Q: The target is a DUF4625 domain-containing protein from Chitinophaga: MKRLIAIVLSAAIWVGCKKEDTTPAKPTAANIEIGTANEKKGYVGKDFHFNADVKAADKIDSVWIQIVQHSGNWQLVQGWAEYKGLRNTNVHKHFYIPTDAPTGSFDFYFRVKDQNGSLLEIKEPFTILEK

The starting antibody Fv, numbered sequentially along each chain, is: VH: EVQLQQSGPELVKPGASVKMSCKASGYTLTSSVMHWVKQKPGQGLEWIGYIILKSGTTKYNEKFKGKATLTSDKSSSTAYMELSSLTSEDSAVYYCARSRNLQYWGQGTLVTVSA VL: DIVMTQSPATLSVTPGDRVSLSCRASQSVDMNLHWYRQKSHESPRLLIKYVWFRASGIPSRFSGSGSGSDFTLSINSVEPEDVGVYYCQNNPFDTWTFGSGTKLEIK

Folding the sequences together gives this model.
């Protein structure tokens, strides 16, 4: 509307062109814990702790993590269907680091997609060790 | 690139045992898991179990406990599967496959159990 | 024990068609659902891992969707080389289970 009419630029103060935000609101996360005490470490074959508080005004569609090796092709995805349809939830999960995991440096991704298709992606450094 | 080379076809009699091999070559993560999968002619895929090559640790599908025995030789990056007390139900192609998501597959070993 | 049911058992299509192959698990497997294609006389080939992610070298006409217990493999425009049997497979824990398969044929 006003963006098209602005072709005739005058000294009159623009009716402040309202930038229509075409980007949908995306999910948010807080209180993120990657590993015990948020240490951002996992141990081969051992239990691993994850926590995040998630808000999604357009309802959660999917929630997952991805652990991706820096120098190699190993990865792990863990996802949970139980949060679908929720707008406000605590994601508190435990799972074992697989016994085939290499040690070293990784990227840890936490992702939440809403039912409108918007994506939250949080990326953190991560280390897998022998315990 | 990872390559998996399996031993050749086997023709065996009921009641016997057979042992087949799967050798990994190319770039290889030494702690990798090796899976075994059965496919009867014209039928689907059945997971048998895995072995971790370095440690020898195994996990079996309950259906194949007592039928299949998985072993490894980490110095040669070779996994083995032995099938015991063979019957016609064991006639199948047996694949080895590598990585958690079964990305790399051997060419298969045909086992034919015939009186 | 998780039962994986694929439908249809056989699907006959014309090149260029968009097709959808269904995989249903008897209980939630979360995102631990993967798709393979096996061409005649070949080993299976990983197509899609963790519901959505194409494996290396897989054409973009292949895509996956779904969550929990209900999953779909889509082929946007079927090509003659896509003939084969398609399997879903889950590994939510330390077991690996294959579905019954869908045979894709060209008319």
């Amino acid at each position: 509307m006003k963006r098209l009419i602005a072709i005739v630029l005058s000294a009159a103060i623009w009716v402040g062109c309202k930038k229509e935000d075409t980007t949908p609101a995306k999910p948010t996360a807080a209180n993120i814990e990657i590993g015990t005490a948020n240490e951002k470490k996992g141990y081969v074959g051992k239990d691993f702790h994850f926590n995040a508080d998630v808000k999604a005004a357009d309802k959660i569609d999917s929630v997952w993590i991805q652990i991706v090796q820096h120098s190699g092709n190993w990865q792990l995805v863990q996802g949970w269907a139980e949060y679908k349809g929720l707008r406000n939830t605590n994601v508190h999960k435990h799972f074992y680091i697989p016994t085939d995991a290499p040690t070293g440096s990784f990227d840890f991704y936490f992702r939440v997609k809403d039912q409108n298709g918007s994506l939250l992606e949080i990326k953190e450094p991560f280390t897998i060790l022998e315990k | 690139e990872v390559q998996l080379q399996q031993s050749g076809p086997e023709l065996v009699k009921p009641g016997a045992s057979v042992k087949m091999s799967c050798k990994a070559s190319g770039y290889t993560l030494t702690s990798s898991v090796m899976h075994w999968v059965k496919q009867k002619p014209g039928q689907g895929l059945e997971w048998i179990g895995y072995i971790i090559l370095k440690s020898g640790t195994t996990k079996y599908n309950e259906k194949f406990k007592g039928k299949a025995t998985l072993t490894s030789d980490k110095s040669s990056s070779t996994a083995y599967m032995e099938l015991s007390s063979l019957t016609s139900e064991d006639s199948a192609v047996y694949y080895c496959a590598r990585s958690r998501n079964l990305q790399y597959w051997g060419q298969g070993t045909l086992v034919t159990v015939s009186a | 024990d998780i039962v994986m049911t694929q439908s249809p058992a056989t699907l006959s299509v014309t090149p260029g068609d968009r097709v959808s192959l269904s995989c249903r698990a008897s209980q939630s497997v979360d995102m631990n659902l993967h798709w393979y294609r096996q061409k005649s006389h070949e080993s299976p080939r990983l197509l899609i891992k963790y519901v959505w992610f194409r494996a290396s070298g897989i054409p973009s006409r292949f895509s996956g969707s779904g969550s929990g217990s209900d999953f779909t493999l889509s082929i946007n425009s079927v090509e003659p080389e896509d003939v084969g049997v398609y399997y879903c497979q889950n590994n939510p824990f330390d077991t690996w289970t294959f579905g019954s398969g869908t045979k894709l044929e060209i008319k």

A: Every structure and outcome here comes from computer prediction, with nothing measured in a lab.

Q: What does VH Val33Tyr + VL Trp52Leu do?

A: Predicted binding is greatly reduced. VH Val33 in CDR-H1 originally rests against target Asp100, and VL Trp52 in CDR-L2 against target Ser62. The mutant cannot be placed reliably, so the cause is unclear.

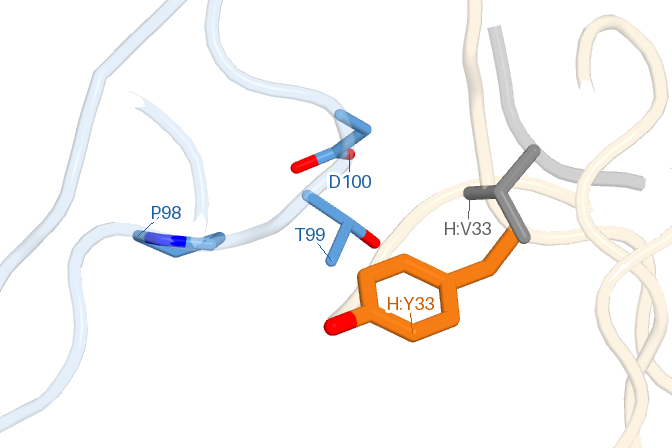
VH Val33Tyr near target Pro98, Thr99 and Asp100, with the old side chain gray, the new one orange and target residues blue. Throughout, dashed lines are the polar contacts of just the one model drawn; the text follows the consensus of the predictions, so the two can differ.

Q: And VL Met31Leu + Asn32Trp + Phe53Ile?

A: These are expected to hurt badly. In the starting CDR-L1, Met31 lies against target strand residues Trp64, Val77 and Gly79, while the other two positions only graze the target. No credible pose emerges; disturbed methionine packing or tryptophan's bulk could be responsible.

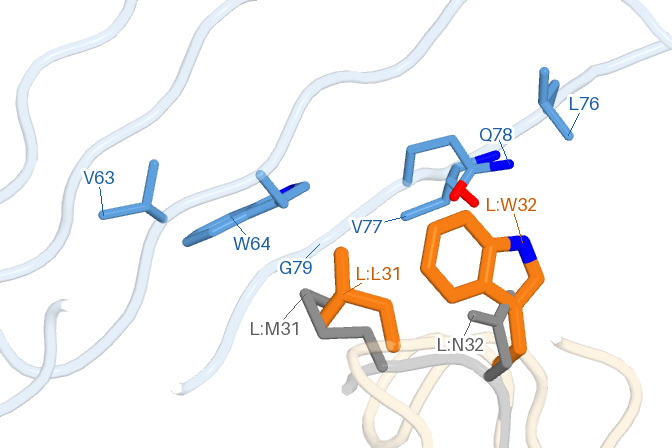
VL Met31Leu + Asn32Trp, overlaid on the earlier pose, near target Trp64 and Val77 to Gly79.

Q: How about VL Asn32Met + Trp52Tyr + Phe53Ser?

A: The predicted effect is strongly negative. VL Asn32 starts out brushing target Val77 and Gln78, with the two aromatics near target Ser62 and Trp64. The new contacts are too uncertain to explain the loss.

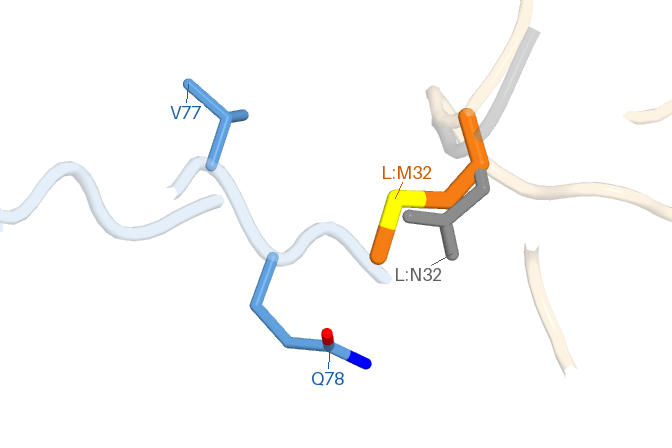
VL Asn32Met beside target Val77 and Gln78.

Q: What happens with VH Ser31His + Val33Tyr + VL Lys49His?

A: This is predicted to destabilize the complex severely. Beforehand, VH Ser31 has no lasting contact and framework VL Lys49 skims target Gln75; afterward, placement is unreliable. Both mutants with VH Tyr33 fare poorly, suggesting limited room beside target Asp100, though neither isolates it.

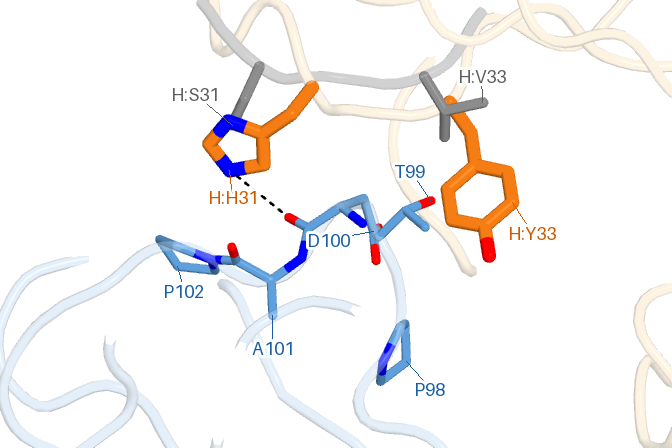
VH Ser31His + Val33Tyr beside target Pro98 to Pro102.

Q: And VL Asn32Tyr + Lys49Arg?

A: Predicted binding is sharply reduced. Light contacts with target Gln75, Val77 and Gln78 give way to an unresolved pose. The larger side chains may crowd this strand.

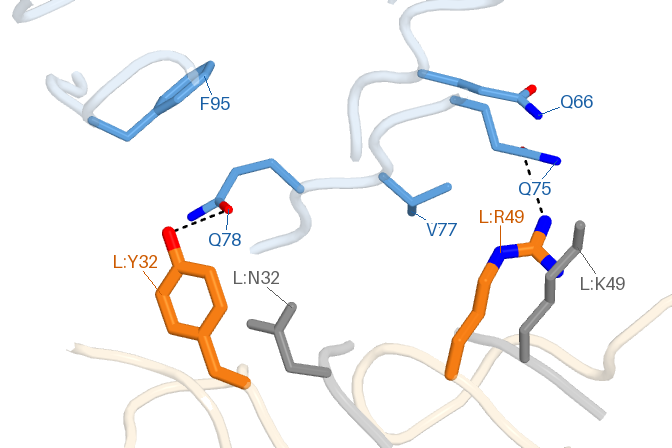
VL Asn32Tyr + Lys49Arg near target Gln75, Val77 and Gln78.

Q: What about VL Asp30Glu + Asn32Gln?

A: Predicted binding is improved, making this the best design so far. VL Asp30 lies against target Gly79, whereas Glu30 hydrogen-bonds to target Gln78. VL Gln32 turns a glancing contact into a hydrogen bond with target Val77's backbone, and VL Phe53 settles against target Trp64. Each replacement adds a methylene, plausibly bringing its polar group within reach, but their contributions cannot be separated.

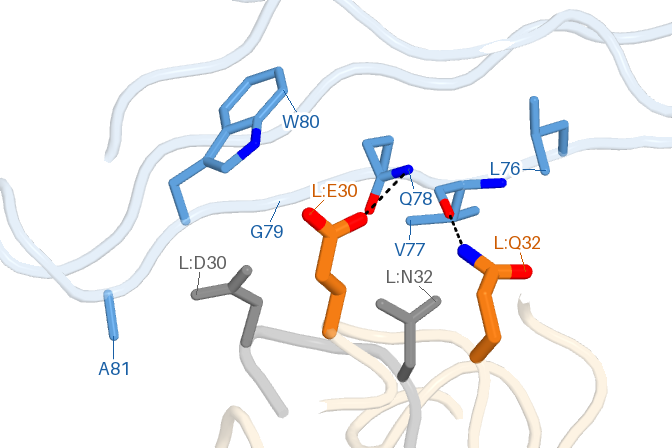
VL Asp30Glu + Asn32Gln beside target Val77, Gln78 and Gly79.

Q: On that design, what does VH Ile52Leu + VL Trp52Thr + Phe53Leu do?

A: It is expected to help, and all three replacements carry forward. VH Leu52 in CDR-H2 keeps isoleucine's contact with target Asp100. VL Thr52 gives up target Ser62 and Trp64, while VL Leu53 leaves Trp64 and grazes target Gln66 and Gln75. VL Glu30 gains a backbone-to-backbone hydrogen bond with target Gly79, and VL Met31 regains target Trp64, although VL Asp94 loses target Thr99. Smaller CDR-L2 side chains may let CDR-L1 sit better.

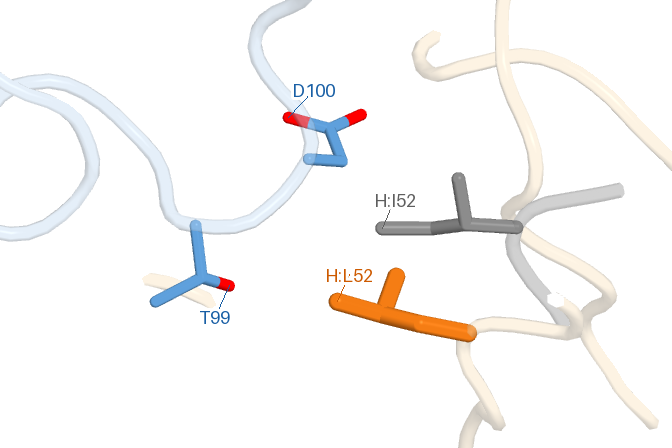
VH Ile52Leu beside target Thr99 and Asp100.

Q: And VH Arg98Lys + VL Thr52Met?

A: Predicted binding is essentially unchanged, so the pair is not kept. The pose moves, but neither position engages the target consistently before or after.

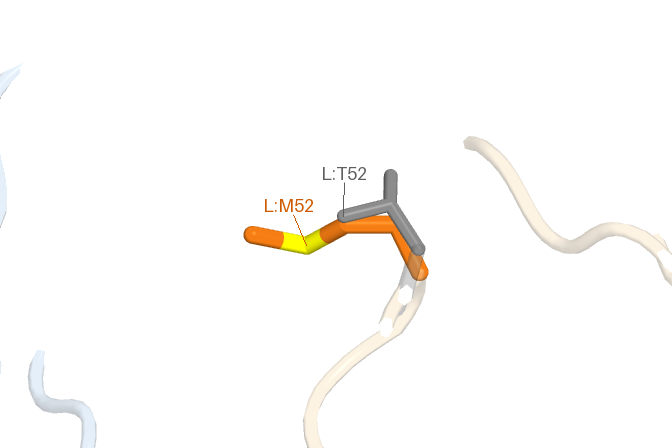
VL Thr52Met, with no target residue close enough to draw.

Q: How does VH Ser31Thr + Tyr50Val + VL Tyr50Leu fare?

A: It is expected to hurt considerably. VL Tyr50 in CDR-L2 spans target Gln75, Leu76 and Val77 and hydrogen-bonds to Gln75's backbone; leucine retains only the Val77 contact. VH Val50 loses tyrosine's hydrogen bond to target Thr99. The binder shifts, breaking hydrogen bonds from VH Tyr104 to target Asn73 and VL Glu30 to target Gln78. New packing, including VH Thr31 against target Pro102, apparently cannot compensate.

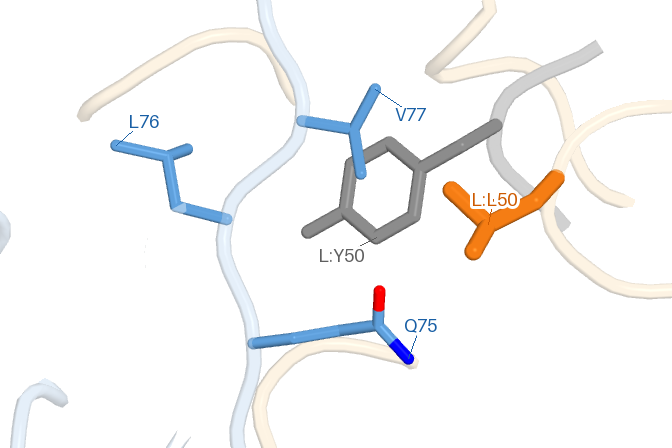
VL Tyr50Leu beside target Gln75, Leu76 and Val77.

Q: What about VH Leu52Arg + Arg100Gly?

A: The predicted effect is large and negative. VH Arg100 in CDR-H3 lies against target Pro98 and forms a salt bridge with target Asp100; glycine offers only a backbone hydrogen bond to that aspartate. VH Arg52 trades leucine's Asp100 packing for a hydrogen bond to target Thr99's backbone. In the altered pose, VH Tyr50 and Tyr104 lose their hydrogen bonds. The new arginine seems no substitute for the old.

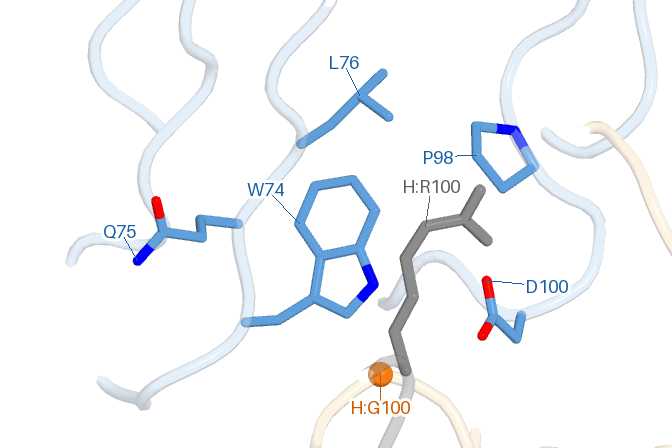
VH Arg100Gly near target Trp74, Pro98 and Asp100.

Q: And VH Arg100Phe + Tyr104Trp + VL Glu30Tyr?

A: Predicted binding is much reduced, with no dependable pose. The replacements remove the charge paired with target Asp100 and change the side chains hydrogen-bonding to target Asn73 and Gln78. Any of these could matter.

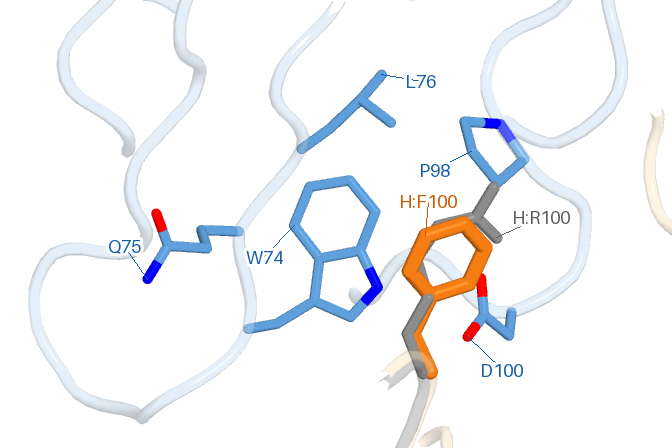
VH Arg100Phe, overlaid on the earlier pose, near target Trp74, Pro98 and Asp100.

Q: What does VH Tyr50His + Arg98Lys + Gln103Asp + VL Phe93Gly do?

A: This mutant is predicted to stabilize the complex and becomes the best design so far. VH His50 loses the hydrogen bond to target Thr99, while VH Asp103 newly brushes target Asn73. VH position 98 and VL position 93 make no persistent contact before or after. VH Arg100 gains packing against target Asp100, so the benefit may be indirect; contacts at the replaced positions hardly explain it.

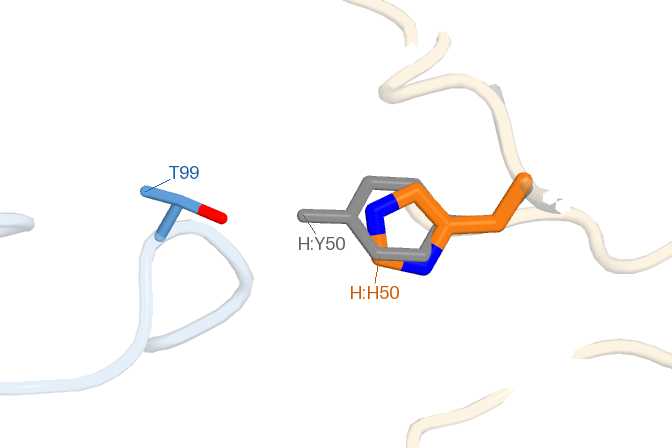
VH Tyr50His near target Thr99.

Q: From there, how about VH Thr30Glu + Arg100Ser + VL Ser28Arg + Glu30Gln?

A: These are expected to hurt greatly. VH Thr30 only skims the target and VL Ser28 has no stable contact, but VL Glu30 engages target Gln78 and Gly79, and VH Arg100 meets target Trp74, Pro98 and Asp100. Serine lacks arginine's reach and charge, a plausible cause, though the mutant's pose is uncertain.

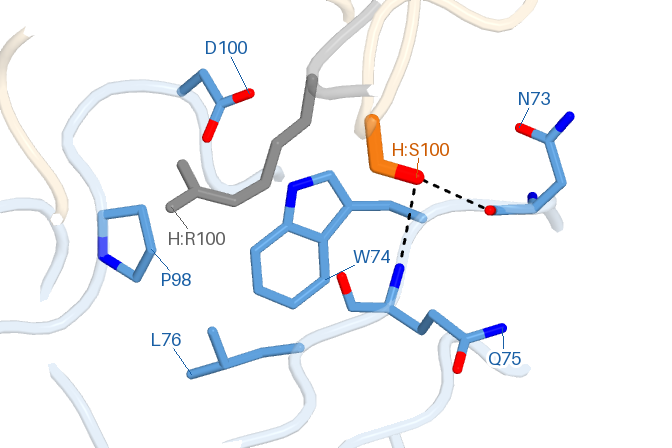
VH Arg100Ser near target Asn73, Trp74, Pro98 and Asp100.

Q: And VH Leu52Ile + Arg100Tyr + VL Tyr50Val?

A: A strongly negative effect is predicted, without a trustworthy pose. VH Leu52, which contacts target Thr99 and Asp100, merely reverts to its starting residue. Losing the salt bridge to target Asp100 and the aromatic cover over target Gln75 to Val77 seems the likelier explanation.

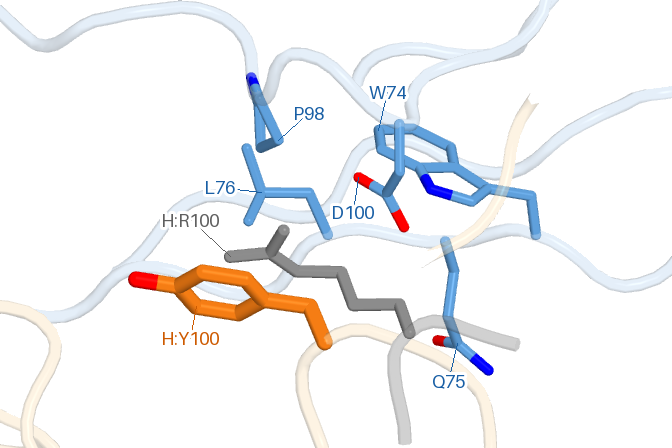
VH Arg100Tyr near target Trp74, Pro98 and Asp100.

Q: What about VH Thr30Ile + Arg100Ser + VL Tyr50Ile + Asp94Arg?

A: This is predicted to destabilize the complex markedly. VL Asp94 in CDR-L3 sits near the similarly charged target Asp100, so arginine could in principle relieve repulsion. However, the mutant cannot be positioned reliably, and losing VH Arg100 and VL Tyr50 may mask any benefit.

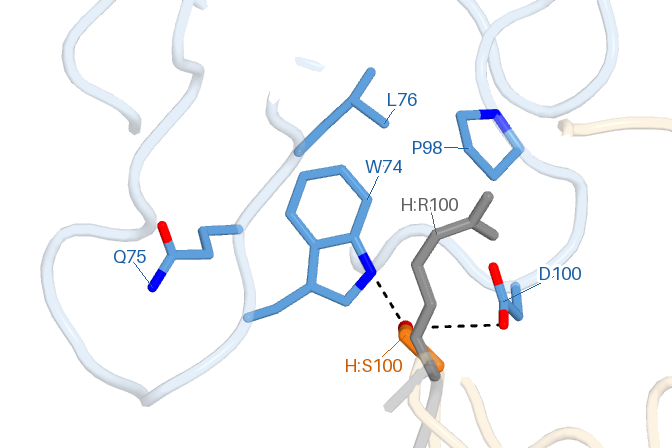
VH Arg100Ser near target Trp74, Leu76, Pro98 and Asp100.

Q: Which design is best overall?

A: It carries VH Tyr50His + Ile52Leu + Arg98Lys + Gln103Asp and VL Asp30Glu + Asn32Gln + Trp52Thr + Phe53Leu + Phe93Gly. Predicted binding is greatly improved over the start, with a confidently modelled interface.

Its sequence is: VH: EVQLQQSGPELVKPGASVKMSCKASGYTLTSSVMHWVKQKPGQGLEWIGHILLKSGTTKYNEKFKGKATLTSDKSSSTAYMELSSLTSEDSAVYYCAKSRNLDYWGQGTLVTVSA VL: DIVMTQSPATLSVTPGDRVSLSCRASQSVEMQLHWYRQKSHESPRLLIKYVTLRASGIPSRFSGSGSGSDFTLSINSVEPEDVGVYYCQNNPGDTWTFGSGTKLEIK

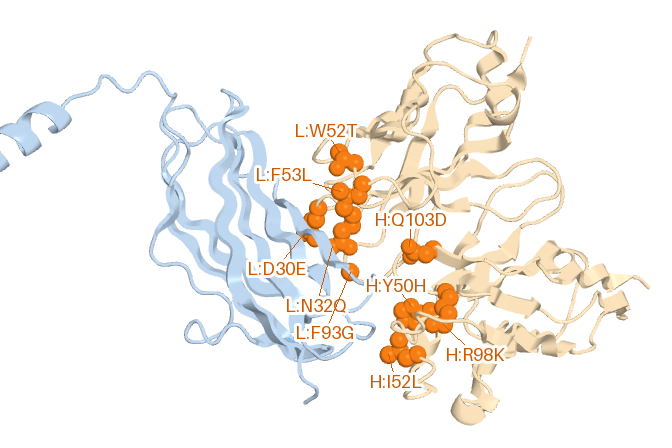
The final complex, with the target pale blue, the binder pale orange and side chains differing from the start as orange spheres.

Q: What does this target want from a binder?

A: Along the target's Gln75 to Gly79 strand, the predictions favor packing combined with hydrogen bonds. VL Tyr50 supplies a ring and a bond to the backbone, VL Met31 a flexible hydrophobic chain, and VL Glu30 the polar reach to target Gln78. VL Gln32 arrives with that glutamate, although its hydrogen bond is not among the final design's main contacts. Smaller side chains at VL positions 52 and 53 also accompany a gain.

At the target's loops, the predictions favor a long, positive VH Arg100 paired with target Asp100, aliphatic VH Val33 and Leu52 around that aspartate, and VH Tyr104 hydrogen-bonding to target Asn73.

They disfavor replacing VH Arg100, making VL Tyr50 aliphatic, putting tyrosine at VH position 33, or putting large hydrophobic residues at VL position 32. Every mutant combines replacements, so these preferences for individual positions remain inferences.